The target is a bacterial acyltransferase: MHHHLYRLIRRVAHIPSFWIYRYIIGYKIDKTTYVSFNALLDRSNPGGIVIGAYSIVTARAVVLAHDYVRNIRCTTIIGSNCFIGVGAIILPGVTIGDGSIVGAGSVVTRDVPPSSLVVGNPARVLREITVGKYGKLIGQ

The starting antibody Fv, with its heavy (HC) and light (LC) chains each numbered sequentially: VH: QVQLKESGPGLVAPSQSLSITCTVSGFSLTDHGVNWVRQPPGKGLEWLGMILRSGETHYNSALKSRLSISKDNSKSQVFLKMNSLHTDDTARYYCARQSQTYLDYWGQGTTLTVSS VL: DIQMTQSPASLSASVGETVTITCRASGNADDDLAWYQQKQGKSPQLLVYYADHLADGVPSRFSGSGSGTQYSLKINSLQPEDFGSYYCQHYYDNVFTFGGGTKLEIK

This is the structural model for those sequences.
């Protein structure tokens, strides 16, 4: 992962998308978090999408906050300093603990503890991790 | 509210072993790692090691042959053991809660004196 | 491992002054840098994490800055309770590394 590239993308994309996301659509996303413009955030319950500081939601990631089958609006929480991999799917009502990495293409069906690398469908905790800003894996 | 408290023997003879207990409250040891840091009198902070929420341990490479860290999640206790003590091990010993790359809550510390 | 060189080792200042303490890393610390305050006879307390984030409850007269290999802690308008020792800290690959400390004394 190119850390410098993510910093540049964050600076360029942050200001316009933050204003639209926060104040027009109603997503509860911290101003420091980067969300790829082609990530799919649930529009049917935008107040139920909460994303903490210094997180990254990458391309084609899907974050849901409405259980359509049961017609239940949920709160889905992505913590601070999380990295949501390309094409990952976060199901309604899931909490991703701070400092966690969701591997590319993973389907997260249950809460993810803090400081965890999760992979797969359904996603499982692969190991405990320690991250810096933007979910940058530190060491291994 | 988050609290950590160290308790230890106070005075130990050289070549003996140290055992210090860190008792935590206000958080679970399954959610946060704990670190041990010492401070010799009038000197700076020296990191000793940590135990992660999973139970995985890591140590200061200069001291790791003498250190052992363990925990009991159900008792909310973390244990530091140090063997083959020297007078240079005289210090105040702290435990601190880890949040990612930093230590957000510290105990008050306990003083160890190693003296013959 | 990355080593942290903190300067100055000691500093005298009067209440109301502004001071800056620096921490230099031997390699890119990549903003994984924290600052701690230790008042005389007390345990350290977190002031700043991720180089520039103020910890909860820390007065706004404290600020962290820097990137790469150079980091600073600035204390505006010193108060009597600000005197004590200050430490920077870096984390990499399951190792915590502290700077040597800066003792801030009343002039």
């Amino acid at each position: 992962m190119h850390h410098h590239l993510y910093r540049l993308i964050r600076r360029v994309a942050h200001i316009p998308s933050f204003w639209i996301y926060r104040y027009i659509i109603g997503y509860k996303i911290d101003k420091t978090t980067y969300v790829s413009f082609n990530a799919l955030l649930d529009r049917s319950n935008p107040g139920g999408i909460v994303i903490g500081a210094y997180s990254i939601v990458t391309a084609r990631a899907v974050v849901l906050a409405h259980d359509y089958v049961r017609n239940i609006r949920c709160t889905t929480i992505i913590g601070s300093n999380c990295f949501i991999g390309v094409g990952a799917i976060i199901l309604p009502g899931v909490t991703i603990g701070d400092g966690s990495i969701v591997g590319a293409g993973s389907v997260v069906t249950r809460d993810v503890p803090p400081s965890s690398l999760v992979v797969g469908n359904p996603a499982r905790v692969l190991r405990e991790i320690t991250v810096g800003k933007y979910g940058k894996l530190i060491g291994q | 509210q988050v609290q950590l408290k160290e308790s230890g023997p106070g005075l130990v003879a050289p070549s003996q072993s140290l055992s210090i207990t860190c008792t935590v409250s206000g958080f679970s040891l399954t959610d946060h790692g704990v670190n041990w840091v010492r401070q010799p009198p009038g000197k700076g902070l020296e990191w000793l090691g940590m135990i992660l929420r999973s139970g995985e341990t890591h140590y200061n490479s200069a001291l790791k042959s003498r250190l052992s860290i363990s925990k009991d999640n159900s008792k909310s206790q973390v244990f530091l053991k140090m063997n083959s003590l020297h007078t240079d091990d005289t210090a105040r010993y702290y435990c601190a809660r880890q949040s990612q790359t930093y230590l957000d809550y510290w105990g008050q510390g306990t003083t160890l004196t190693v003296s013959s | 491992d990355i080593q942290m060189t903190q300067s100055p080792a000691s500093l005298s200042a009067s209440v109301g002054e502004t001071v800056t303490i620096t921490c230099r890393a031997s390699g890119n610390a990549d903003d994984d840098l924290a600052w701690y305050q230790q008042k005389q006879g007390k345990s350290p307390q977190l002031l700043v994490y991720y180089a520039d984030h103020l910890a909860d409850g820390v007065p706004s007269r404290f600020s962290g800055s820097g990137s790469g290999t150079q980091y600073s802690l600035k204390i505006n308008s010193l108060q009597p309770e600000d005197f004590g020792s200050y430490y920077c800290q870096h984390y990499y690959d399951n190792v915590f590394t502290f700077g040597g400390g800066t003792k801030l004394e009343i002039k």

All structures and binding effects described here are predicted by computer, and none has been measured.

Q: LC Tyr92 rests against target Gly139. What does LC Tyr92Ser do?

A: Predicted affinity is about the same, and the starting design remains the running best. Ser92 makes no lasting contact, and HC Leu52, HC Ser54 and LC Asp93 also lose interactions. The tyrosine ring appears dispensable.

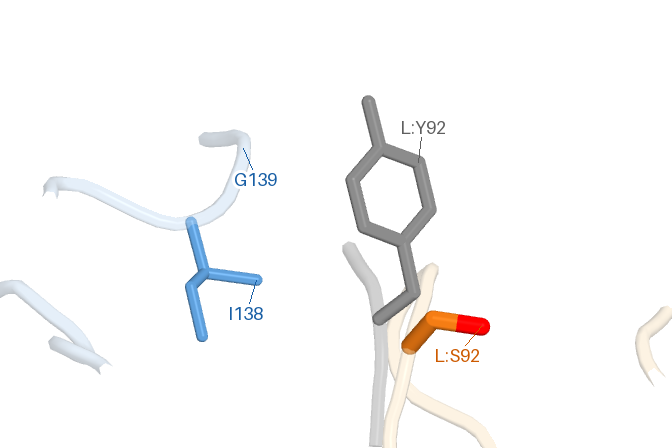
LC Tyr92Ser near target Ile138 and Gly139, with the old side chain gray, the new one orange and target residues blue. Each close-up shows one of several predicted models, with close polar atoms joined by dashes; the text follows the consensus of the predictions, so the two can differ.

Q: LC Asp30 forms a salt bridge with target Lys136, and LC His53 lies against target Tyr54 and Lys133. How does LC Asp30Leu + LC His53Phe fare?

A: It comes out far behind in the prediction and is dropped. The model cannot place the binder reliably. Replacing polar groups with hydrophobic ones beside two lysines may be costly, though neither edit is tested alone.

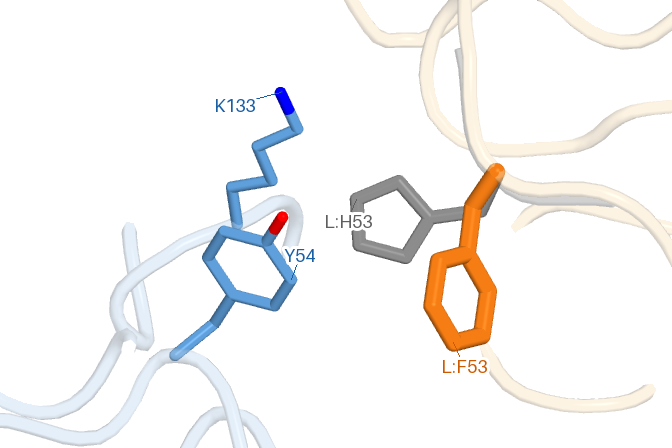
LC His53Phe, overlaid on the earlier pose, with target Tyr54 and Lys133.

Q: HC Arg53 pairs with target Glu128 and hydrogen-bonds to target Ser116 and the backbone of Pro114 and Ser115. LC Tyr50 touches target Asn81, Gly132 and Lys133 and bonds to the Val131 backbone. What follows from HC Arg53Lys + LC Tyr50Asn?

A: Predicted affinity is much lower, so both edits are discarded. No dependable pose emerges. Asparagine probably cannot cover the surface that the tyrosine ring does, but this step cannot separate the two changes.

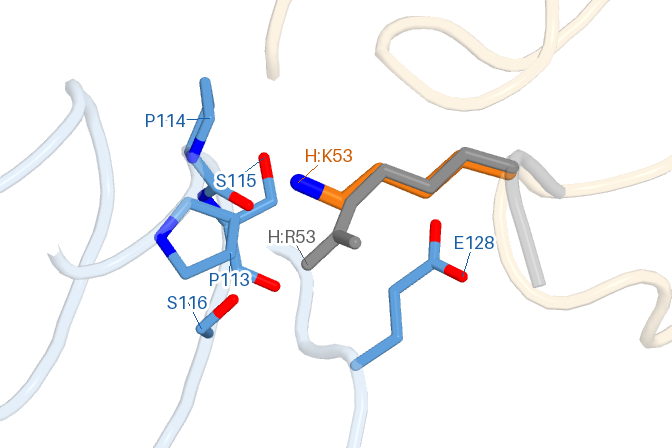
HC Arg53Lys, overlaid on the earlier pose, with target Pro113 to Ser116 and Glu128.

Q: LC Tyr92Trp enlarges the ring that meets target Gly139. What is the effect?

A: The variant scores below the running best and is not kept. Its placement is uncertain, so contacts offer no explanation. Since serine is tolerated here, excess bulk is a plausible cause.

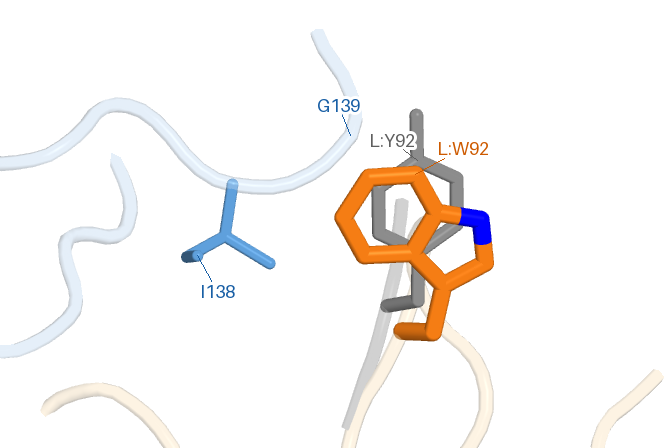
LC Tyr92Trp beside target Ile138 and Gly139.

Q: HC Arg53 links target Glu128 with the Pro114 to Ser116 loop, while HC Thr101 only grazes target Thr130, Val131 and Ile138. What about HC Arg53Gly + HC Thr101Val?

A: By the model, this design is far less likely to bind, and it is set aside. It has no trustworthy pose. Glycine removes a side chain and may loosen the binder's loop, while valine removes a hydroxyl; either could matter.

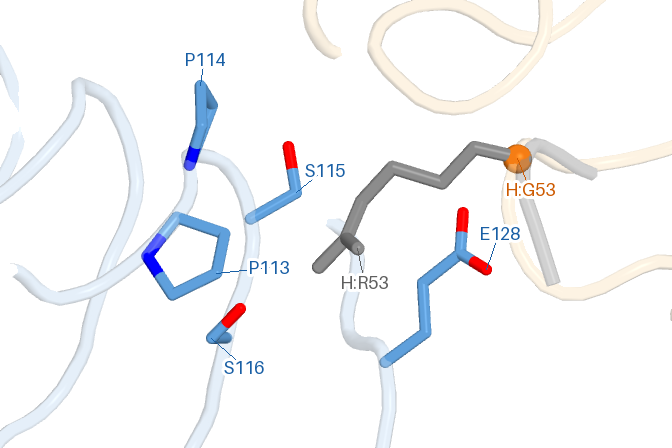
HC Arg53Gly, overlaid on the earlier pose, with target Pro113 to Ser116 and Glu128.

Q: HC Arg53Tyr + LC Tyr91Trp replaces that same arginine and a tyrosine that hydrogen-bonds to target Thr130 and leans on Ile138. How does it compare?

A: It scores far below the running best, which stands. The binding geometry is unresolved, so crowding by the bulky new rings is only a guess.

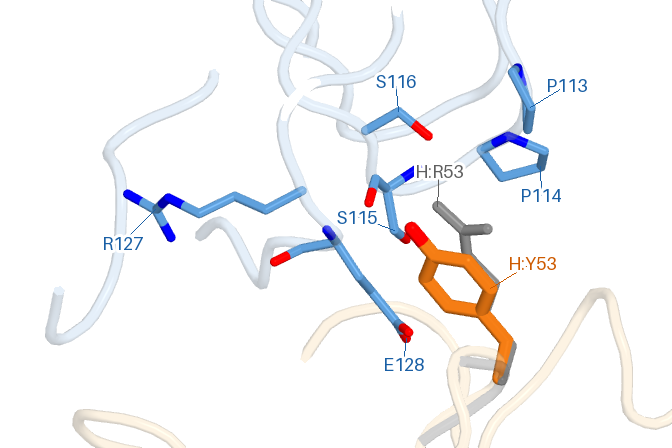
HC Arg53Tyr, overlaid on the earlier pose, with target Pro113 to Ser116, Arg127 and Glu128.

Q: HC Gly33, in CDR-H1, has no consistent contact with the target. What does HC Gly33Arg do?

A: It comes out ahead in the prediction and becomes the running best. Arg33 lies against target Glu128, forms a salt bridge with it and hydrogen-bonds to target Thr130, although HC Ser54 loses a bond to that glutamate. The long, positive side chain likely helps by reaching polar partners that glycine cannot.

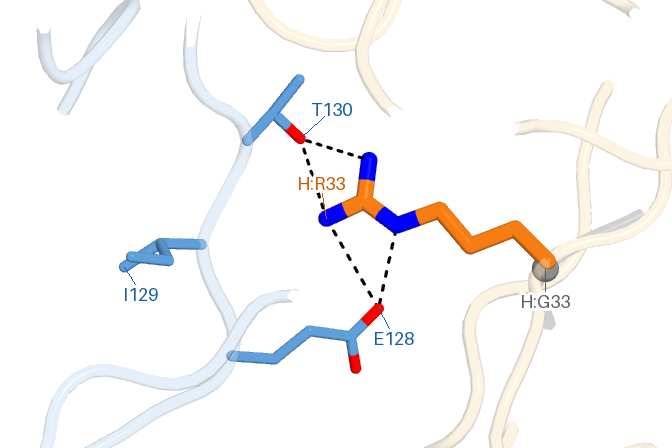
HC Gly33Arg with target Glu128, Ile129 and Thr130.

Q: LC Asp30Glu lengthens the acid paired with target Lys136. Does the length matter?

A: The prediction hardly moves, and Asp30 stays. Glutamate makes the same salt bridge, suggesting that the flexible lysine accommodates either acid.

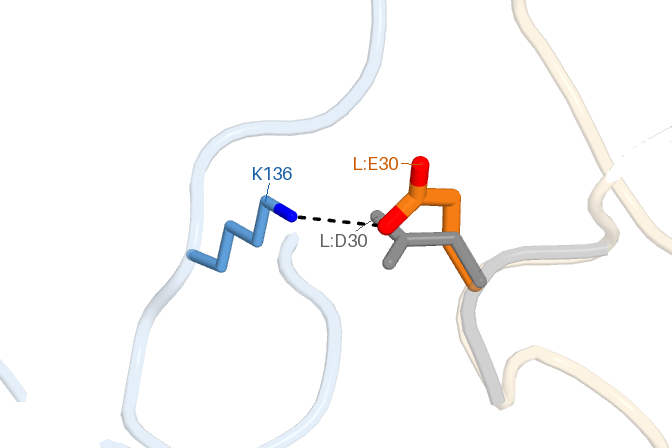
LC Asp30Glu beside target Lys136.

Q: HC Arg53 still bonds to target Glu128 and the Pro114 to Ser116 loop. What happens with HC Arg53Lys alone?

A: It scores about level with the running best and is not adopted. Lys53 only packs against target Glu128, so the arginine's polar network seems unnecessary here. That casts suspicion on LC Tyr50Asn in the earlier pair, although HC Arg33 is now present and may compensate.

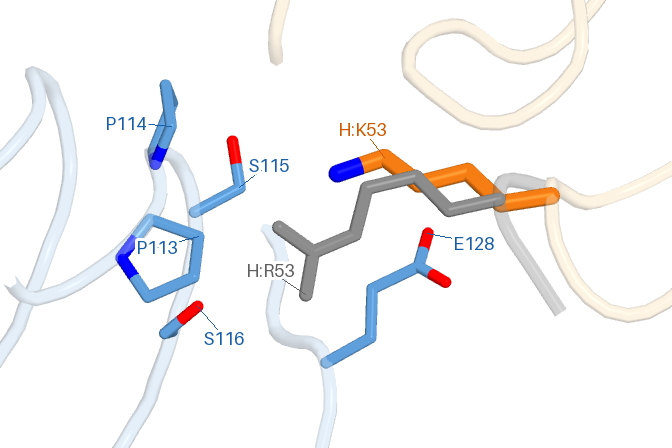
HC Arg53Lys with target Pro113 to Ser116 and Glu128.

Q: HC Gln100 hydrogen-bonds to target Ser115 and the Val131 backbone, and LC Asp30 pairs with target Lys136. Where does HC Gln100Trp + LC Asp30Gln land?

A: Far behind in the prediction, so neither edit is kept. The model finds no convincing arrangement. Tryptophan may be too large for this polar site, and neutral glutamine cannot form the salt bridge; their shares of the loss are unknown.

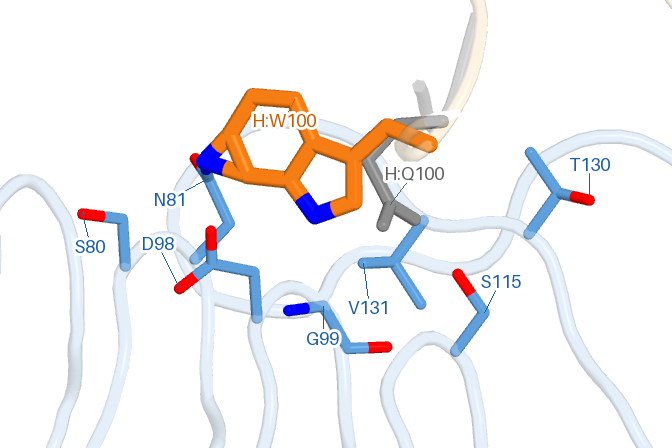
HC Gln100Trp among target residues including Asp98, Gly99, Ser115 and Val131.

Q: HC Arg33 engages target Glu128 and Thr130, while LC Asp52 now just brushes target Lys133. What comes of HC Arg33Thr + LC Asp52Pro?

A: The modelled interface deteriorates sharply, and the running best is unchanged. New contacts cannot be read with confidence. Threonine lacks arginine's reach and charge, and proline may distort CDR-L2.

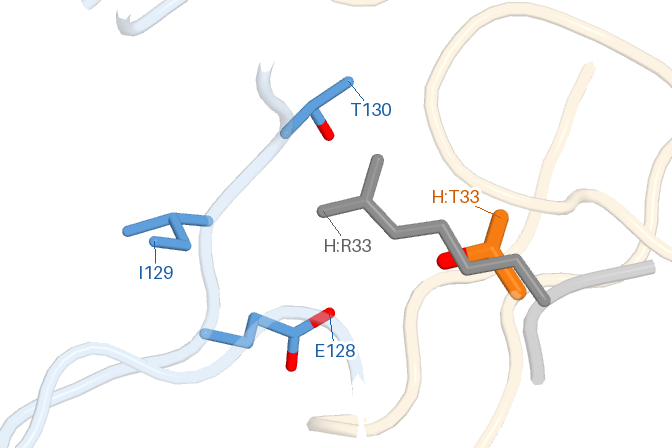
HC Arg33Thr with target Glu128, Ile129 and Thr130.

Q: HC Gln100Asn shortens the amide that bonds to target Ser115 and Val131. What results?

A: Predicted affinity is essentially unchanged, and Gln100 stays. Asn100 only skims target Gly99, Ser115, Thr130 and Val131. The lost hydrogen bonds apparently add little, perhaps because water can satisfy the same groups.

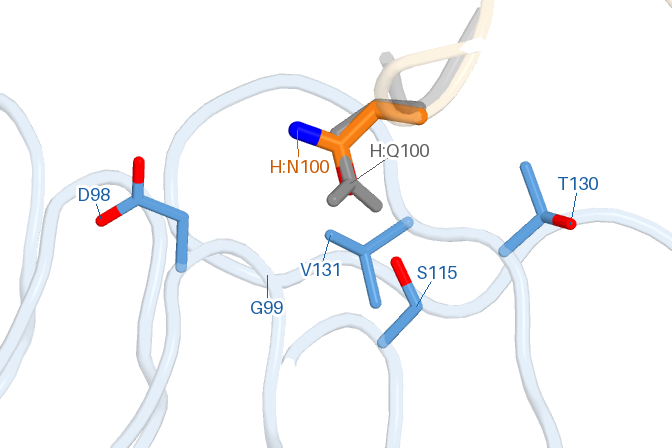
HC Gln100Asn with target Asp98, Gly99, Ser115, Thr130 and Val131.

Q: HC Leu52 sits against target Glu128. How does HC Leu52Phe fare?

A: The modelled interface improves, and the edit joins the running best. Phe52 touches the same glutamate, while HC Arg33 gains a hydrogen bond to the backbone of target Ile129. The flat ring may cover the glutamate better and help position the arginine.

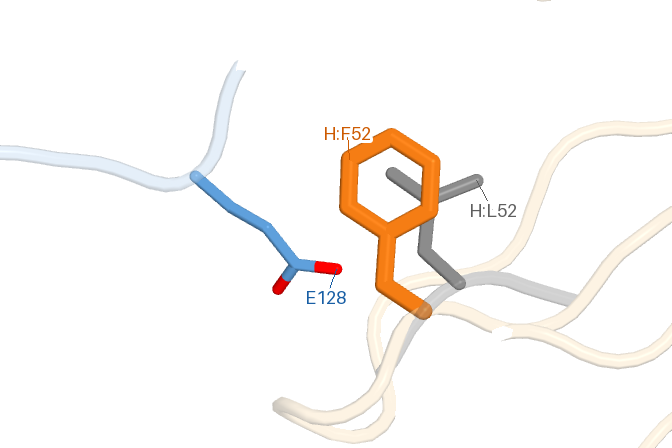
HC Leu52Phe beside target Glu128.

Q: LC Tyr91 hydrogen-bonds to target Thr130 and packs against it and Ile138. What does LC Tyr91Thr change?

A: Very little in predicted affinity, so Tyr91 is retained. Thr91 scarcely reaches target Ile138, and HC Gln100 loses its hydrogen bonds. New bonds from HC Ser54 to target Glu128 and from LC Tyr50 to target Asn81 may offset the losses.

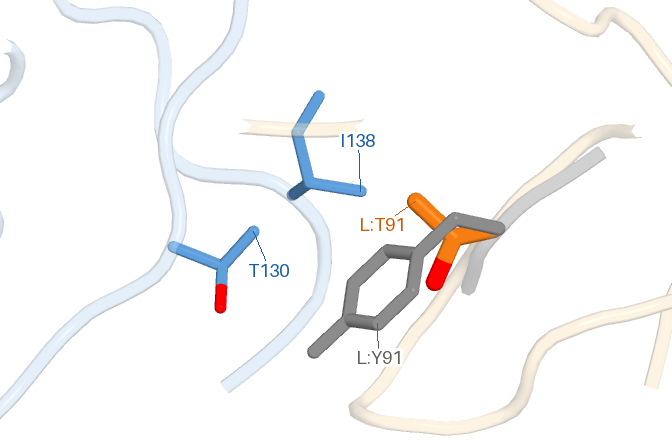
LC Tyr91Thr with target Thr130 and Ile138.

Q: HC Arg53 holds target Glu128 and the Pro114 to Ser116 loop, and LC His53 touches target Tyr54 and Lys133. How does HC Arg53Leu + LC His53Asp compare?

A: The pair scores above the running best, and both edits are carried forward. HC Leu53 gives up the side-chain bonds but packs against target Pro114 and Glu128, keeping its backbone bond to the latter. LC Asp53 hydrogen-bonds to target Tyr54 and forms a salt bridge with Lys133, which LC Asp31 releases. LC Asp32 also gains a bridge to target Lys136. Leucine plausibly suits the proline and aspartate the lysine, but this step isolates neither.

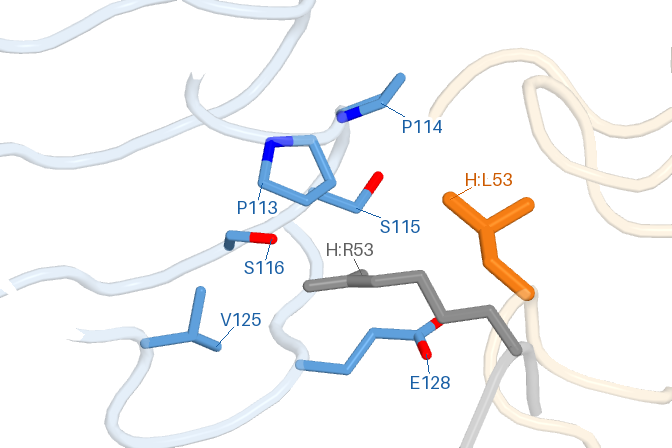
HC Arg53Leu with target Pro113 to Ser116, Val125 and Glu128.

Q: LC Ala29 makes no regular contact with the target. What does LC Ala29Val do?

A: The prediction is roughly a tie, and Ala29 stays. Valine finds no steady partner either. LC Asp30 loses some contact with target Lys136, and LC Asp53 loses its bridge to target Lys133, at no evident cost.

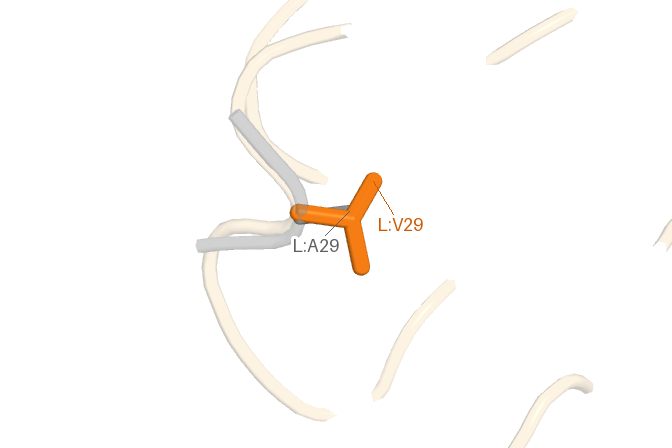
LC Ala29Val, with no target residue close enough to draw.

The best design overall carries HC Gly33Arg + HC Leu52Phe + HC Arg53Leu + LC His53Asp. Its predicted affinity is far higher than that of the start, and its interface is modelled with confidence.

Its sequence: VH: QVQLKESGPGLVAPSQSLSITCTVSGFSLTDHRVNWVRQPPGKGLEWLGMIFLSGETHYNSALKSRLSISKDNSKSQVFLKMNSLHTDDTARYYCARQSQTYLDYWGQGTTLTVSS VL: DIQMTQSPASLSASVGETVTITCRASGNADDDLAWYQQKQGKSPQLLVYYADDLADGVPSRFSGSGSGTQYSLKINSLQPEDFGSYYCQHYYDNVFTFGGGTKLEIK

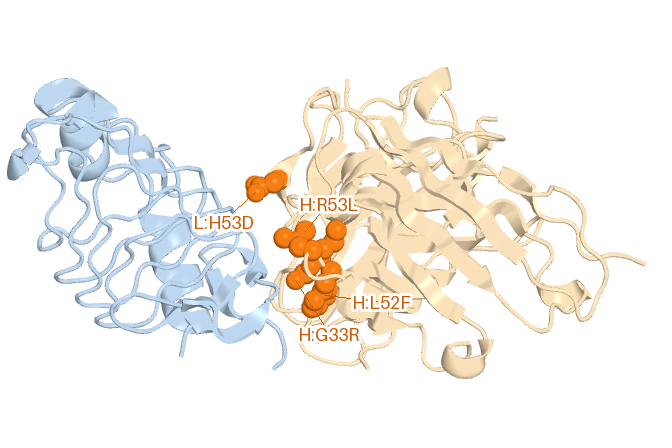
The final complex, with the target pale blue, the binder pale orange and side chains that differ from the start as orange spheres.

The predictions favor a binder that surrounds target Glu128. That means a long, positive side chain at HC 33, which also reaches target Ile129 and Thr130, and an aromatic ring at HC 52, with HC Ser54 supplying hydrogen bonds. With HC Arg33 present, HC 53 can be a hydrophobic residue lying on target Pro114. On the light chain, the favored design places acids at LC 30 and 32 opposite target Lys136, and at LC 53 opposite target Lys133 and Tyr54, with the LC Tyr50 ring alongside.

HC Gln100, LC Tyr91 and LC Tyr92 complete the interface, yet each can individually shrink with little predicted change. The model argues against tryptophan at LC 92. On the weaker evidence of paired edits, it also discourages tryptophan at HC 100 or LC 91, a neutral residue at LC 30, loss of the LC 50 ring, glycine or tyrosine at HC 53, and proline at LC 52.